The target was an S-adenosyl-L-methionine-dependent methyltransferase from Apiospora kogelbergensis, possibly a single domain of it.

Target sequence, whose residues carry no prefix: MASSNDTPRIVELAAQISVSVNEMQKRLSDQGMPSPTFGEDSPQSFPIDLHSLRFQILDATAELNEVLSSRRSGA

Starting antibody Fv, numbered sequentially along the heavy (H:) and light (L:) chains: VH: EVQLVESGAEVKKPGSSVKVSCKASGGSISDYYWTWVRQAPGQGLEWVGGFDGEYGTPNYAQKFQGRVTITADESTSTAYMELTSLTSEDTAVYYCARLSYTPSEARGPWGQGTLVTVSS VL: DIQLTQSPSSLSASVGDRVTITCQASQDVYFFLNWYQQKPGKAPNLLIYDASRLQTGVPSRFRGSGSGTDFTFTISSLQPEDIATYYCQQTFNTPWTFGQGTRLEIK

The two are predicted to dock like this:
């Protein structure tokens, strides 16, 4: 039986990034921490309860970037 | 590649404590998250806690709060887990694992496991 | 704590069979679910992370799917070296919790 999932990968990545970012921001706010920026007021660390969210966001954005900017993988 | 080597097996009496070490062959303590997972004989896996290497901030499963301390020593690239007030229910293999937040690195190696046996 | 229940608890299958293991979470974990393989005397080995992403170096016969509370792990064509116990793990909320495990044997 072929998979019934026909959601395009880039759409799936976008949805997952949105879930992870929203949950990360909620937990940062609940802990009284600022949102990440390049400025001086960015969080000093990402506690382990944010690790999965952070990793997923970085992993998904890297994949999205690679897919959209590569004309030939590794070429 | 990077290896995590844990300290040797331990036999302990009830009421005592144990400190398991986990030495990394490469990479700075401060660049990773560190986790400890245990497995009682014939049983499943149980998360004990973790440690943010950059800021030294530990998180512990509530079950272990008050009995566990997770620390690290940057100069020796070694993470530690100490568990106090041991009972026979703490008999398990204790694994350390290292987690990268950068996708370009493999999601971390695991240590080989340290058997801790608590018997009277 | 989020409880994970795996089905079945054990199974036997022949080389070449398609194997399916399920994991059900007691509450929504979105896609923050991993699958591990553990052979006797060895540390667990990560196969699938974030529900469906294959860990580097893991053969493509291993697949994960699902979201929310219902997850599936599949081996498309069982190999002799796949004899192990398989665990799901949620990483949405601490404490990170594991399913009780599924022991897979070759007939």
């Amino acid at each position: 039986m072929a998979s019934s999932n026909d959601t395009p990968r880039i759409v799936e990545l976008a949805a997952q990034i949105s879930v992870s970012v929203n949950e990360m921001q909620k937990r940062l706010s609940d802990q009284g921490m600022p949102s990440p920026t390049f400025g001086e007021d960015s969080p000093q660390s990402f506690p382990i309860d944010l690790h999965s969210l952070r990793f997923q966001i970085l992993d998904a954005t890297a994949e999205l970037n690679e897919v959209l900017s590569s004309r030939r993988s590794g070429a | 590649e990077v290896q995590l080597v844990e300290s040797g097996a331990e036999v302990k009496k009830p009421g005592s404590s144990v400190k398991v070490s986990c030495k990394a062959s490469g990479g700075s303590i401060s660049d990773y998250y560190w986790t400890w997972v245990r497995q009682a004989p014939g049983q499943g896996l149980e998360w004990v806690g973790g440690f943010d290497g950059e800021y030294g901030t530990p998180n512990y499963a509530q079950k272990f709060q008050g009995r566990v301390t997770i620390t690290a020593d940057e100069s020796t690239s070694t993470a530690y887990m100490e568990l106090t007030s041991l009972t026979s229910e703490d008999t398990a293999v204790y694994y350390c694992a290292r987690l990268s937040y950068t996708p370009s690195e493999a999601r971390g190696p695991w240590g080989q496991g340290t058997l801790v046996t608590v018997s009277s | 704590d989020i409880q994970l229940t795996q089905s079945p608890s054990s199974l036997s299958a022949s080389v070449g069979d398609r194997v399916t293991i399920t994991c059900q979470a007691s509450q929504d974990v979105y896609f923050f679910l991993n699958w591990y393989q553990q052979k006797p005397g060895k540390a667990p080995n990560l196969l699938i992370y974030d529900a469906s992403r294959l860990q580097t170096g893991v053969p493509s016969r291993f697949r994960g799917s699902g979201s929310g509370t219902d997850f599936t792990f599949t081996i498309s064509s069982l190999q002799p070296e796949d004899i192990a116990t398989y665990y799901c793990q949620q990483t949405f909320n601490t404490p990170w919790t594991f399913g009780q495990g599924t022991r897979l044997e070759i007939k």

All structures and binding effects here are model predictions, and experiments might show otherwise.

The first mutant combined H:Y33R and H:E105R. H:Tyr33, in CDR-H1, had packed against target Ile48 and His51 and hydrogen-bonded to the backbone of Phe46, while H:Glu105, in CDR-H3, had no steady contact. The pair likely disfavored complex formation, and the starting design remained the current lead. The antibody adopted a different pose, with H:Arg33 against Phe55 and H:Arg105 grazing Glu66. H:Arg33 also lay near the positive charge of Arg54, so repulsion may have contributed.

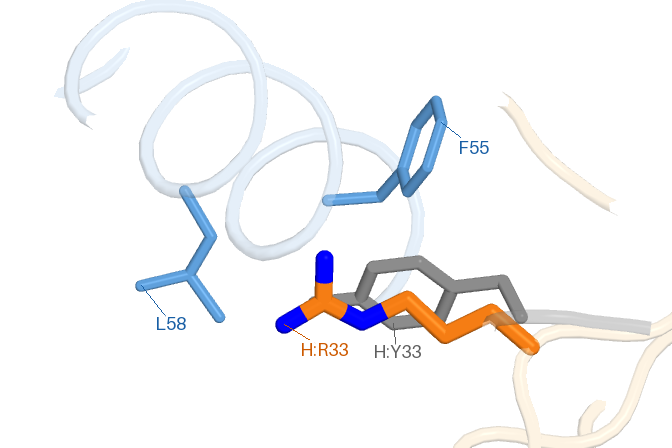
H:Y33R near target Phe55 and Leu58, with the old binder laid onto the new pose (old side chain gray, new one orange, target residues blue). The close-ups each come from a single predicted structure, whose polar contacts are dashed; the text follows the consensus of the predictions, so the two can differ.

H:Y33F removed only the hydroxyl from the same tyrosine. It was paired with H:P103L, at a CDR-H3 proline that rested on Leu58 and Asp59. The mutant's predicted affinity for the target was maintained, and the current lead was kept. H:Phe33 still packed on Ile48 and His51 without the hydrogen bond, and H:Leu103 touched Asp59 and Ala62. Unless the mutations offset each other, the bond to Phe46 was probably worth little.

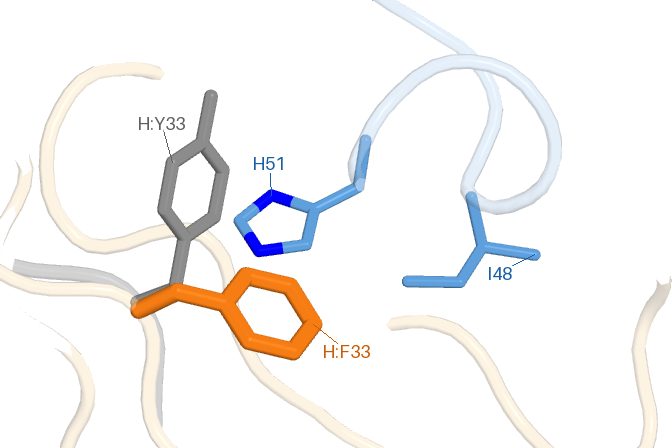
H:Y33F beside target Ile48 and His51, with the old binder laid onto the new pose.

Binding was next modelled for L:Y49L with L:F92M. The framework residue L:Tyr49 had packed on Phe55 and hydrogen-bonded to Asp59, while L:Phe92, in CDR-L3, lay against Glu23 and bonded to Arg27 through its backbone. The combination hurt predicted binding and was discarded. L:Met92 preserved both interactions, but L:Leu49 only brushed Asp59. The pose shifted, and H:Leu99 left His51. Leucine has neither the reach nor the hydroxyl of tyrosine, which made position 49 the likelier cause.

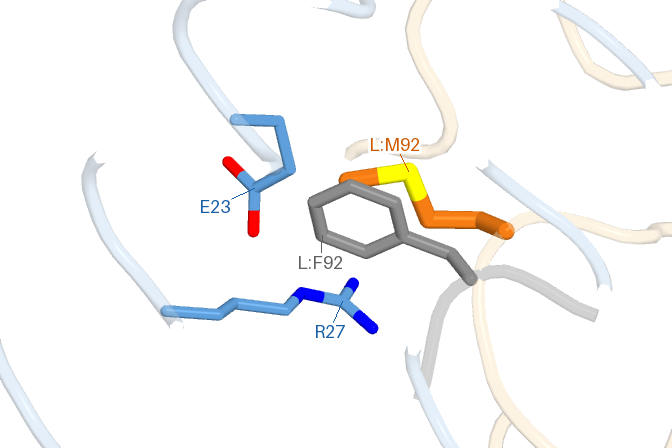
L:F92M beside target Glu23 and Arg27.

L:Y30R replaced a CDR-L1 tyrosine that packed on Val19. Taken alone, this mutant was predicted to bind about as tightly as the current lead, and it was not adopted. L:Arg30 kept the Val19 contact and added a salt bridge to Glu23. Exposed salt bridges often barely repay the cost of shedding water and ordering a flexible side chain, which may have been the case here.

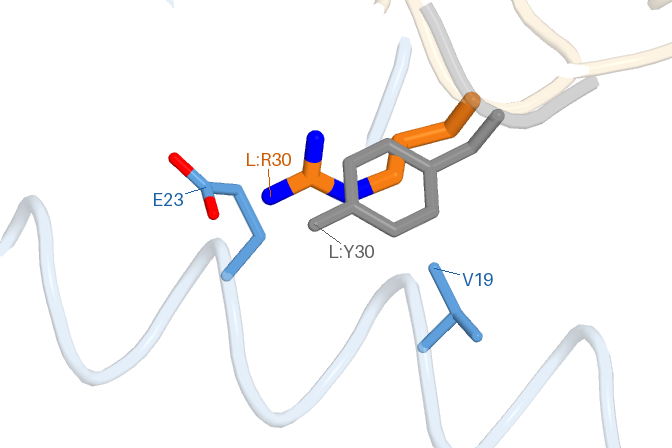
L:Y30R beside target Val19 and Glu23.

H:R107I and L:Y49I altered two residues that packed on Phe55, the CDR-H3 arginine and the tyrosine that also bonded to Asp59. Computed binding after these mutations was tentatively reduced, so neither was kept. H:Ile107 made no steady contact, and L:Ile49 reached Phe55 but could not hydrogen-bond to Asp59. Both aliphatic replacements of L:Tyr49 had thus lost that bond in weaker mutants, suggesting that it mattered, although each came with a second mutation.

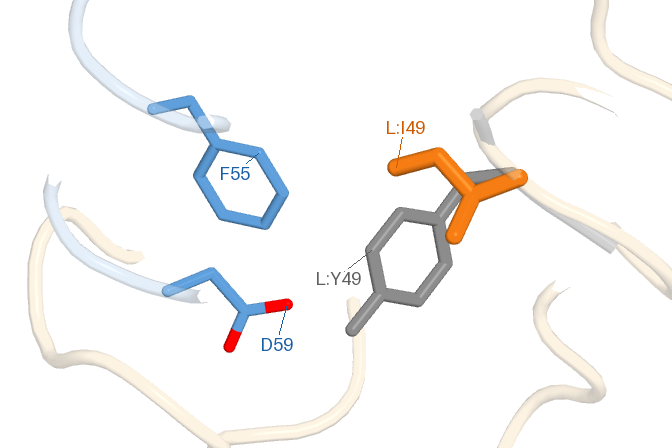
L:Y49I near target Phe55 and Asp59.

L:Y30V shortened the side chain on Val19, and its partner L:N93Y replaced a CDR-L3 asparagine that hydrogen-bonded to Arg27. Together they likely disfavored complex formation and were dropped. L:Val30 still touched Val19, while L:Tyr93 packed on Arg27 without the bond. In a shifted pose, the heavy chain gained contacts with Arg54 and Phe55 but lost others with Ile48, His51 and Leu58. The new arrangement apparently did not make up for the old one.

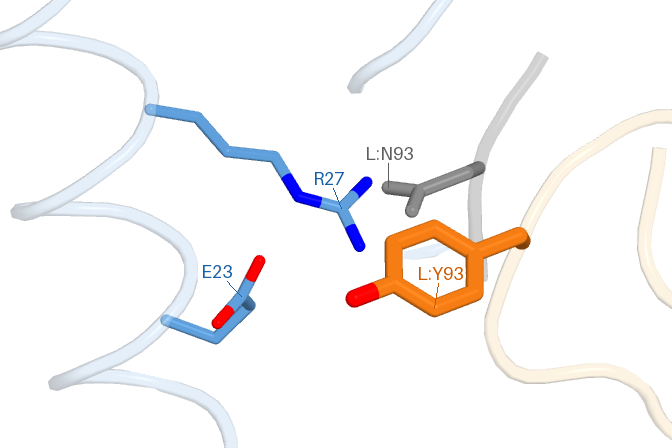
L:N93Y near target Glu23 and Arg27.

L:D50E lengthened a CDR-L2 aspartate that sat close to the like charge of Asp59. The mutant's predicted affinity decreased, leaving the current lead in place. L:Glu50 formed a salt bridge with Arg9 and packed on Gln16, yet remained near Asp59. The pose moved again, and the heavy chain exchanged contacts on Ile48, His51 and Leu58 for others on His51, Ser52 and Phe55. The extra methylene evidently left the repulsion unresolved, and reaching Arg9 may have pulled the antibody out of register.

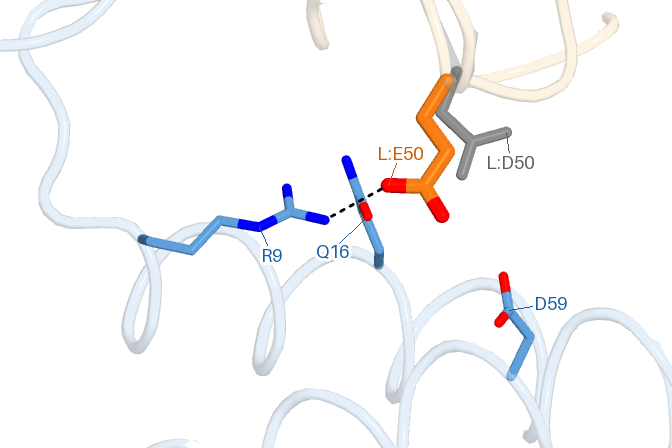
L:D50E near target Arg9, Gln16 and Asp59, with the old binder laid onto the new pose.

Binding was then evaluated for H:Y101W with L:F32S. H:Tyr101, in CDR-H3, had packed on Arg54, and L:Phe32, in CDR-L1, on Ser52, Leu53 and Gln56. The pair hurt predicted binding and was not carried forward. H:Trp101 packed on His51 and Arg54 and made a backbone hydrogen bond to the latter, whereas L:Ser32 offered only a hydrogen bond to Gln56. H:Arg107 left Phe55 and took over the salt bridge to Asp59 from L:Arg53. Losing the phenyl ring against the target helix plausibly outweighed the gains.

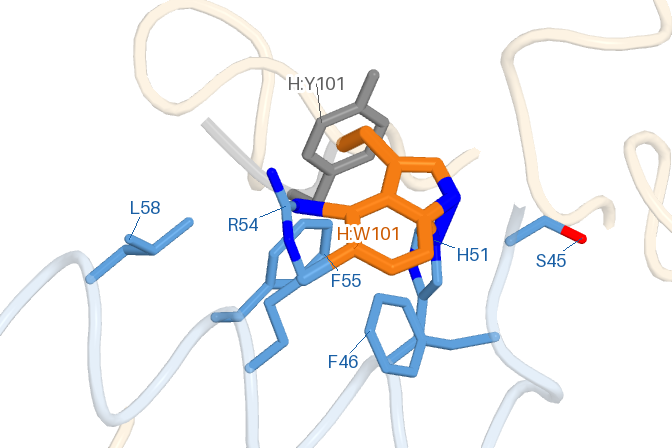
H:Y101W among target Ser45, Phe46, His51, Arg54, Phe55 and Leu58.

H:S100Y enlarged a CDR-H3 serine that grazed His51 and Phe55, while L:F31E put a charge in place of a CDR-L1 ring lying on Gln16, Val19 and Gln56. This mutant was predicted to bind far less tightly than the current lead and was rejected. No reliable pose emerged, so its contacts could not be read. Crowding by the tyrosine or a carboxylate against nonpolar Val19 could each have been responsible.

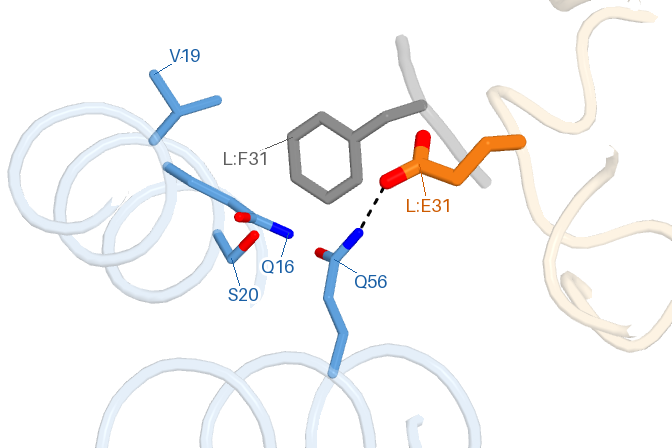
The site of L:F31E, with target Gln16, Val19, Ser20 and Gln56.

H:S100T added just a methyl group to that serine at the margin of His51 and Phe55. Predicted binding was tentatively unchanged, and the current lead stood. H:Thr100 touched the same residues just as lightly, so the methyl seemed to be tolerated without finding useful surface.

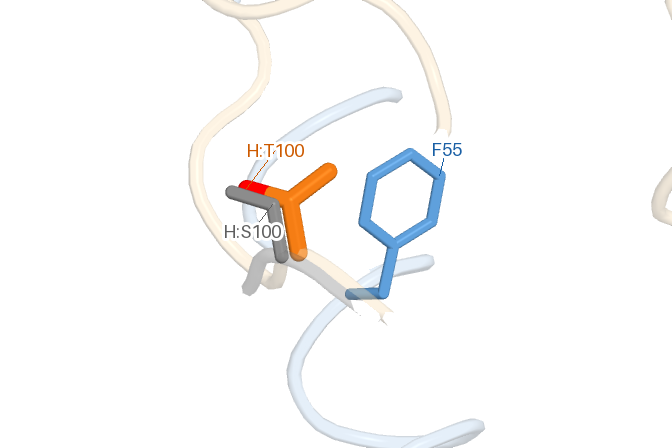
H:S100T near target Phe55.

H:D52P changed a CDR-H2 aspartate that brushed Phe46 and Pro47, and L:F32N replaced the ring on Ser52, Leu53 and Gln56. The two likely disfavored complex formation and were set aside. H:Pro52 only grazed His51, and L:Asn32 hydrogen-bonded to Gln56 without the former packing. L:Phe31 lost Val19, H:Leu99 moved from His51 to Phe55, and H:Arg107 again turned to Asp59. As with serine, a small polar residue seemed a poor substitute for L:Phe32, though the proline may also have disturbed its loop.

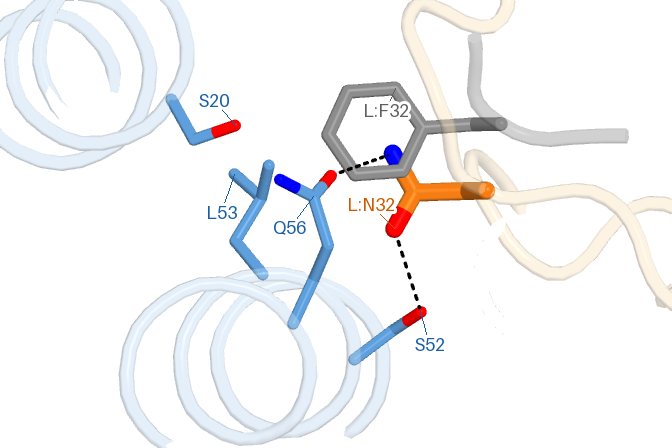
L:F32N near target Ser20, Ser52, Leu53 and Gln56.

L:F31Y added a hydroxyl to the ring that contacted Gln16, Val19 and Gln56. The mutant's computed affinity was maintained, so the current lead did not change. L:Tyr31 packed only on Gln16. The contacts did not explain why this narrower footprint carried no clear cost.

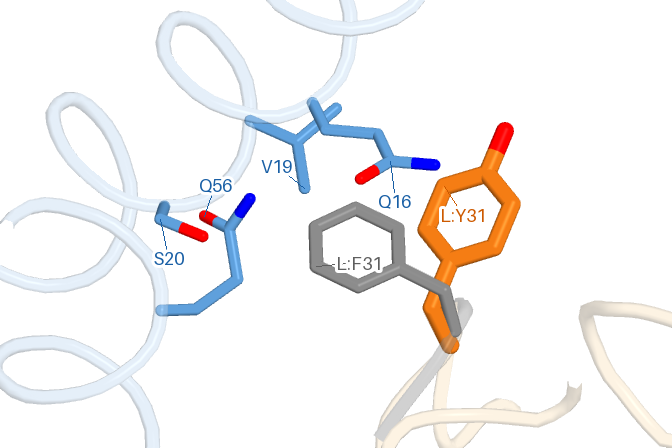
L:F31Y near target Gln16, Val19, Ser20 and Gln56.

Binding was modelled for H:N59I, at a CDR-H2 asparagine that packed on Ile48. The mutation helped predicted binding, and this mutant became the current lead. H:Ile59 kept the Ile48 contact and extended it to Asp49. The asparagine had made no hydrogen bond to the target, so a branched hydrocarbon probably suited Ile48 better and avoided burying an unpaired amide.

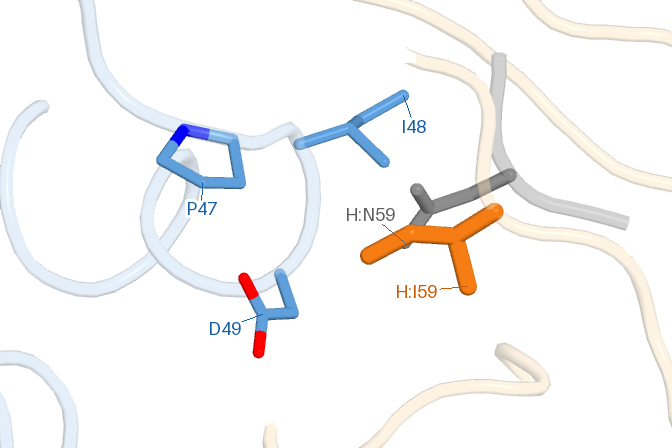
H:N59I beside target Pro47, Ile48 and Asp49.

H:E54Q and H:L99D were added to that background. H:Glu54, in CDR-H2, had scarcely touched Gln44, and H:Leu99, in CDR-H3, had packed on His51. The mutant was predicted to bind more tightly than the current lead and replaced it. H:Gln54 settled against Ser45, while H:Asp99 both packed on His51 and hydrogen-bonded to it. A carboxylate is a natural partner for an imidazole NH, and a neutral amide may have approached the target loop more easily than a charge, but their contributions were not separated.

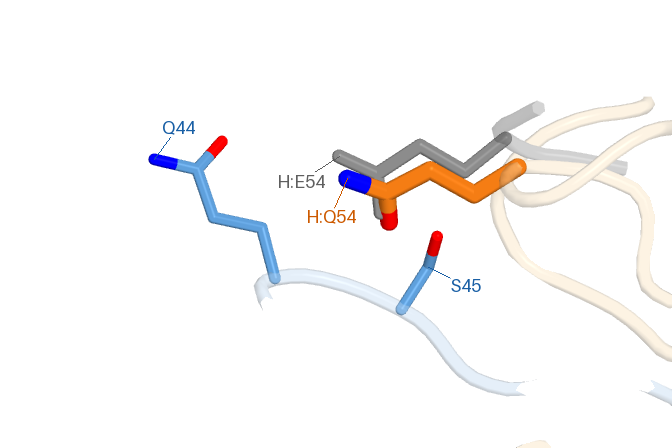
H:E54Q beside target Gln44 and Ser45.

H:R107F and L:Y30F placed phenylalanines where an arginine had packed on Phe55 and a tyrosine on Val19. Predicted binding after these mutations was sharply reduced, and both were discarded. Each new ring kept its predecessor's contact, but H:Asp99 lost its hydrogen bond to His51. H:Arg107 may have helped organize CDR-H3 around that aspartate, although the contacts alone did not account for so large a drop.

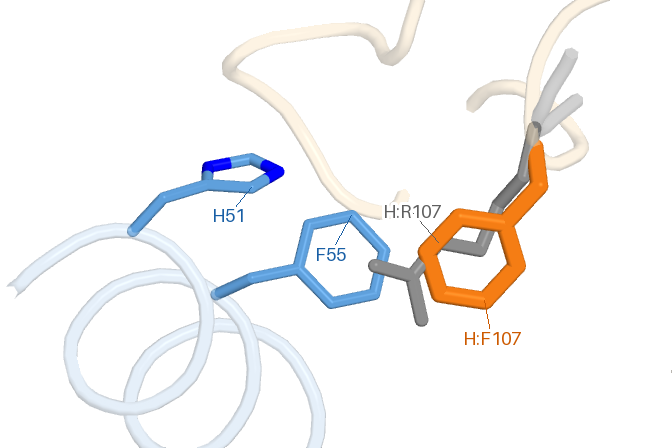
H:R107F near target His51 and Phe55.

H:Y33S and H:Y101S trimmed two aromatic side chains. In the current lead, H:Tyr33 packed on Ile48 and His51, and H:Tyr101 packed on Arg54 and bonded to it through the backbone. The pair likely favored complex formation, and the mutant became the current lead. H:Ser33 retained both contacts, and H:Ser101 kept the backbone bond without the packing. H:Gln54 gained a hydrogen bond to the backbone of Gln44, while H:Asp52 lost one to that of Phe46. Neither ring appeared essential in this background, and removing them may have let the heavy chain seat more comfortably.

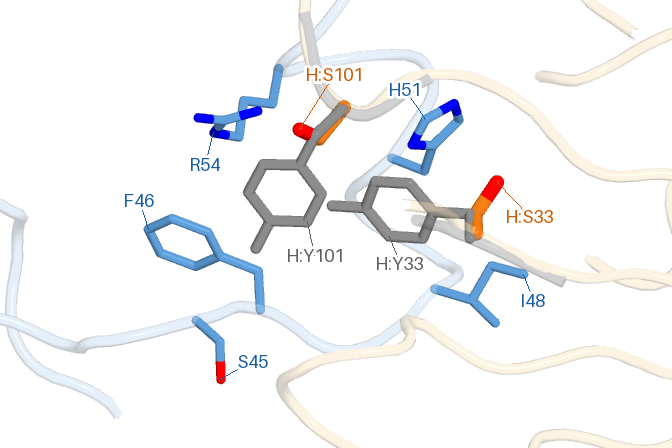
H:Y101S and H:Y33S near target Ser45, Phe46, Ile48, His51 and Arg54.

This mutant was the best design overall. It carried H:Y33S, H:E54Q, H:N59I, H:L99D and H:Y101S with an unchanged light chain, and it was predicted to bind far better than the start, through a confidently modelled interface.

Final sequence: VH: EVQLVESGAEVKKPGSSVKVSCKASGGSISDYSWTWVRQAPGQGLEWVGGFDGQYGTPIYAQKFQGRVTITADESTSTAYMELTSLTSEDTAVYYCARDSSTPSEARGPWGQGTLVTVSS VL: DIQLTQSPSSLSASVGDRVTITCQASQDVYFFLNWYQQKPGKAPNLLIYDASRLQTGVPSRFRGSGSGTDFTFTISSLQPEDIATYYCQQTFNTPWTFGQGTRLEIK

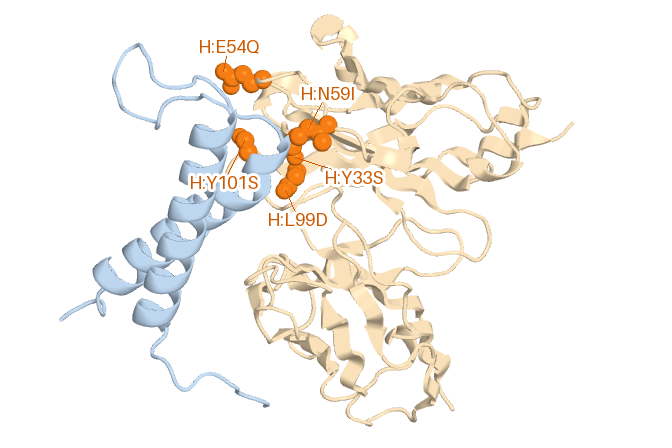
The final complex, with the target pale blue, the binder pale orange and the side chains that differ from the start as orange spheres.

For this target, the predictions favored a binder covering the helix from Ile48 to Glu63, with the preceding loop on one side and Gln16 to Arg27 on the other. Ile48 suited nonpolar partners such as H:Ile59, the only gain traced to a single mutation, and L:Trp96. His51 suited a hydrogen-bond acceptor at H:99, while the loop at Gln44 and Ser45 suited a neutral amide at H:54. Serines sufficed at H:33 and H:101. The stronger designs also kept an aromatic ring at L:32 against Ser52, Leu53 and Gln56, another at L:31 near Gln16, H:Arg107 on Phe55, and hydrogen bonds from L:Tyr49 to Asp59 and L:Asn93 to Arg27.

Largely on the evidence of paired mutations, the predictions argued against a positive charge at H:33, small polar residues at L:32, aliphatic ones at L:49, nonpolar ones at H:107, and bulk at H:100 combined with an acid at L:31. New salt bridges to Glu23 or Arg9 brought no predicted gain, and the favored mutations improved local fit without displacing the pose.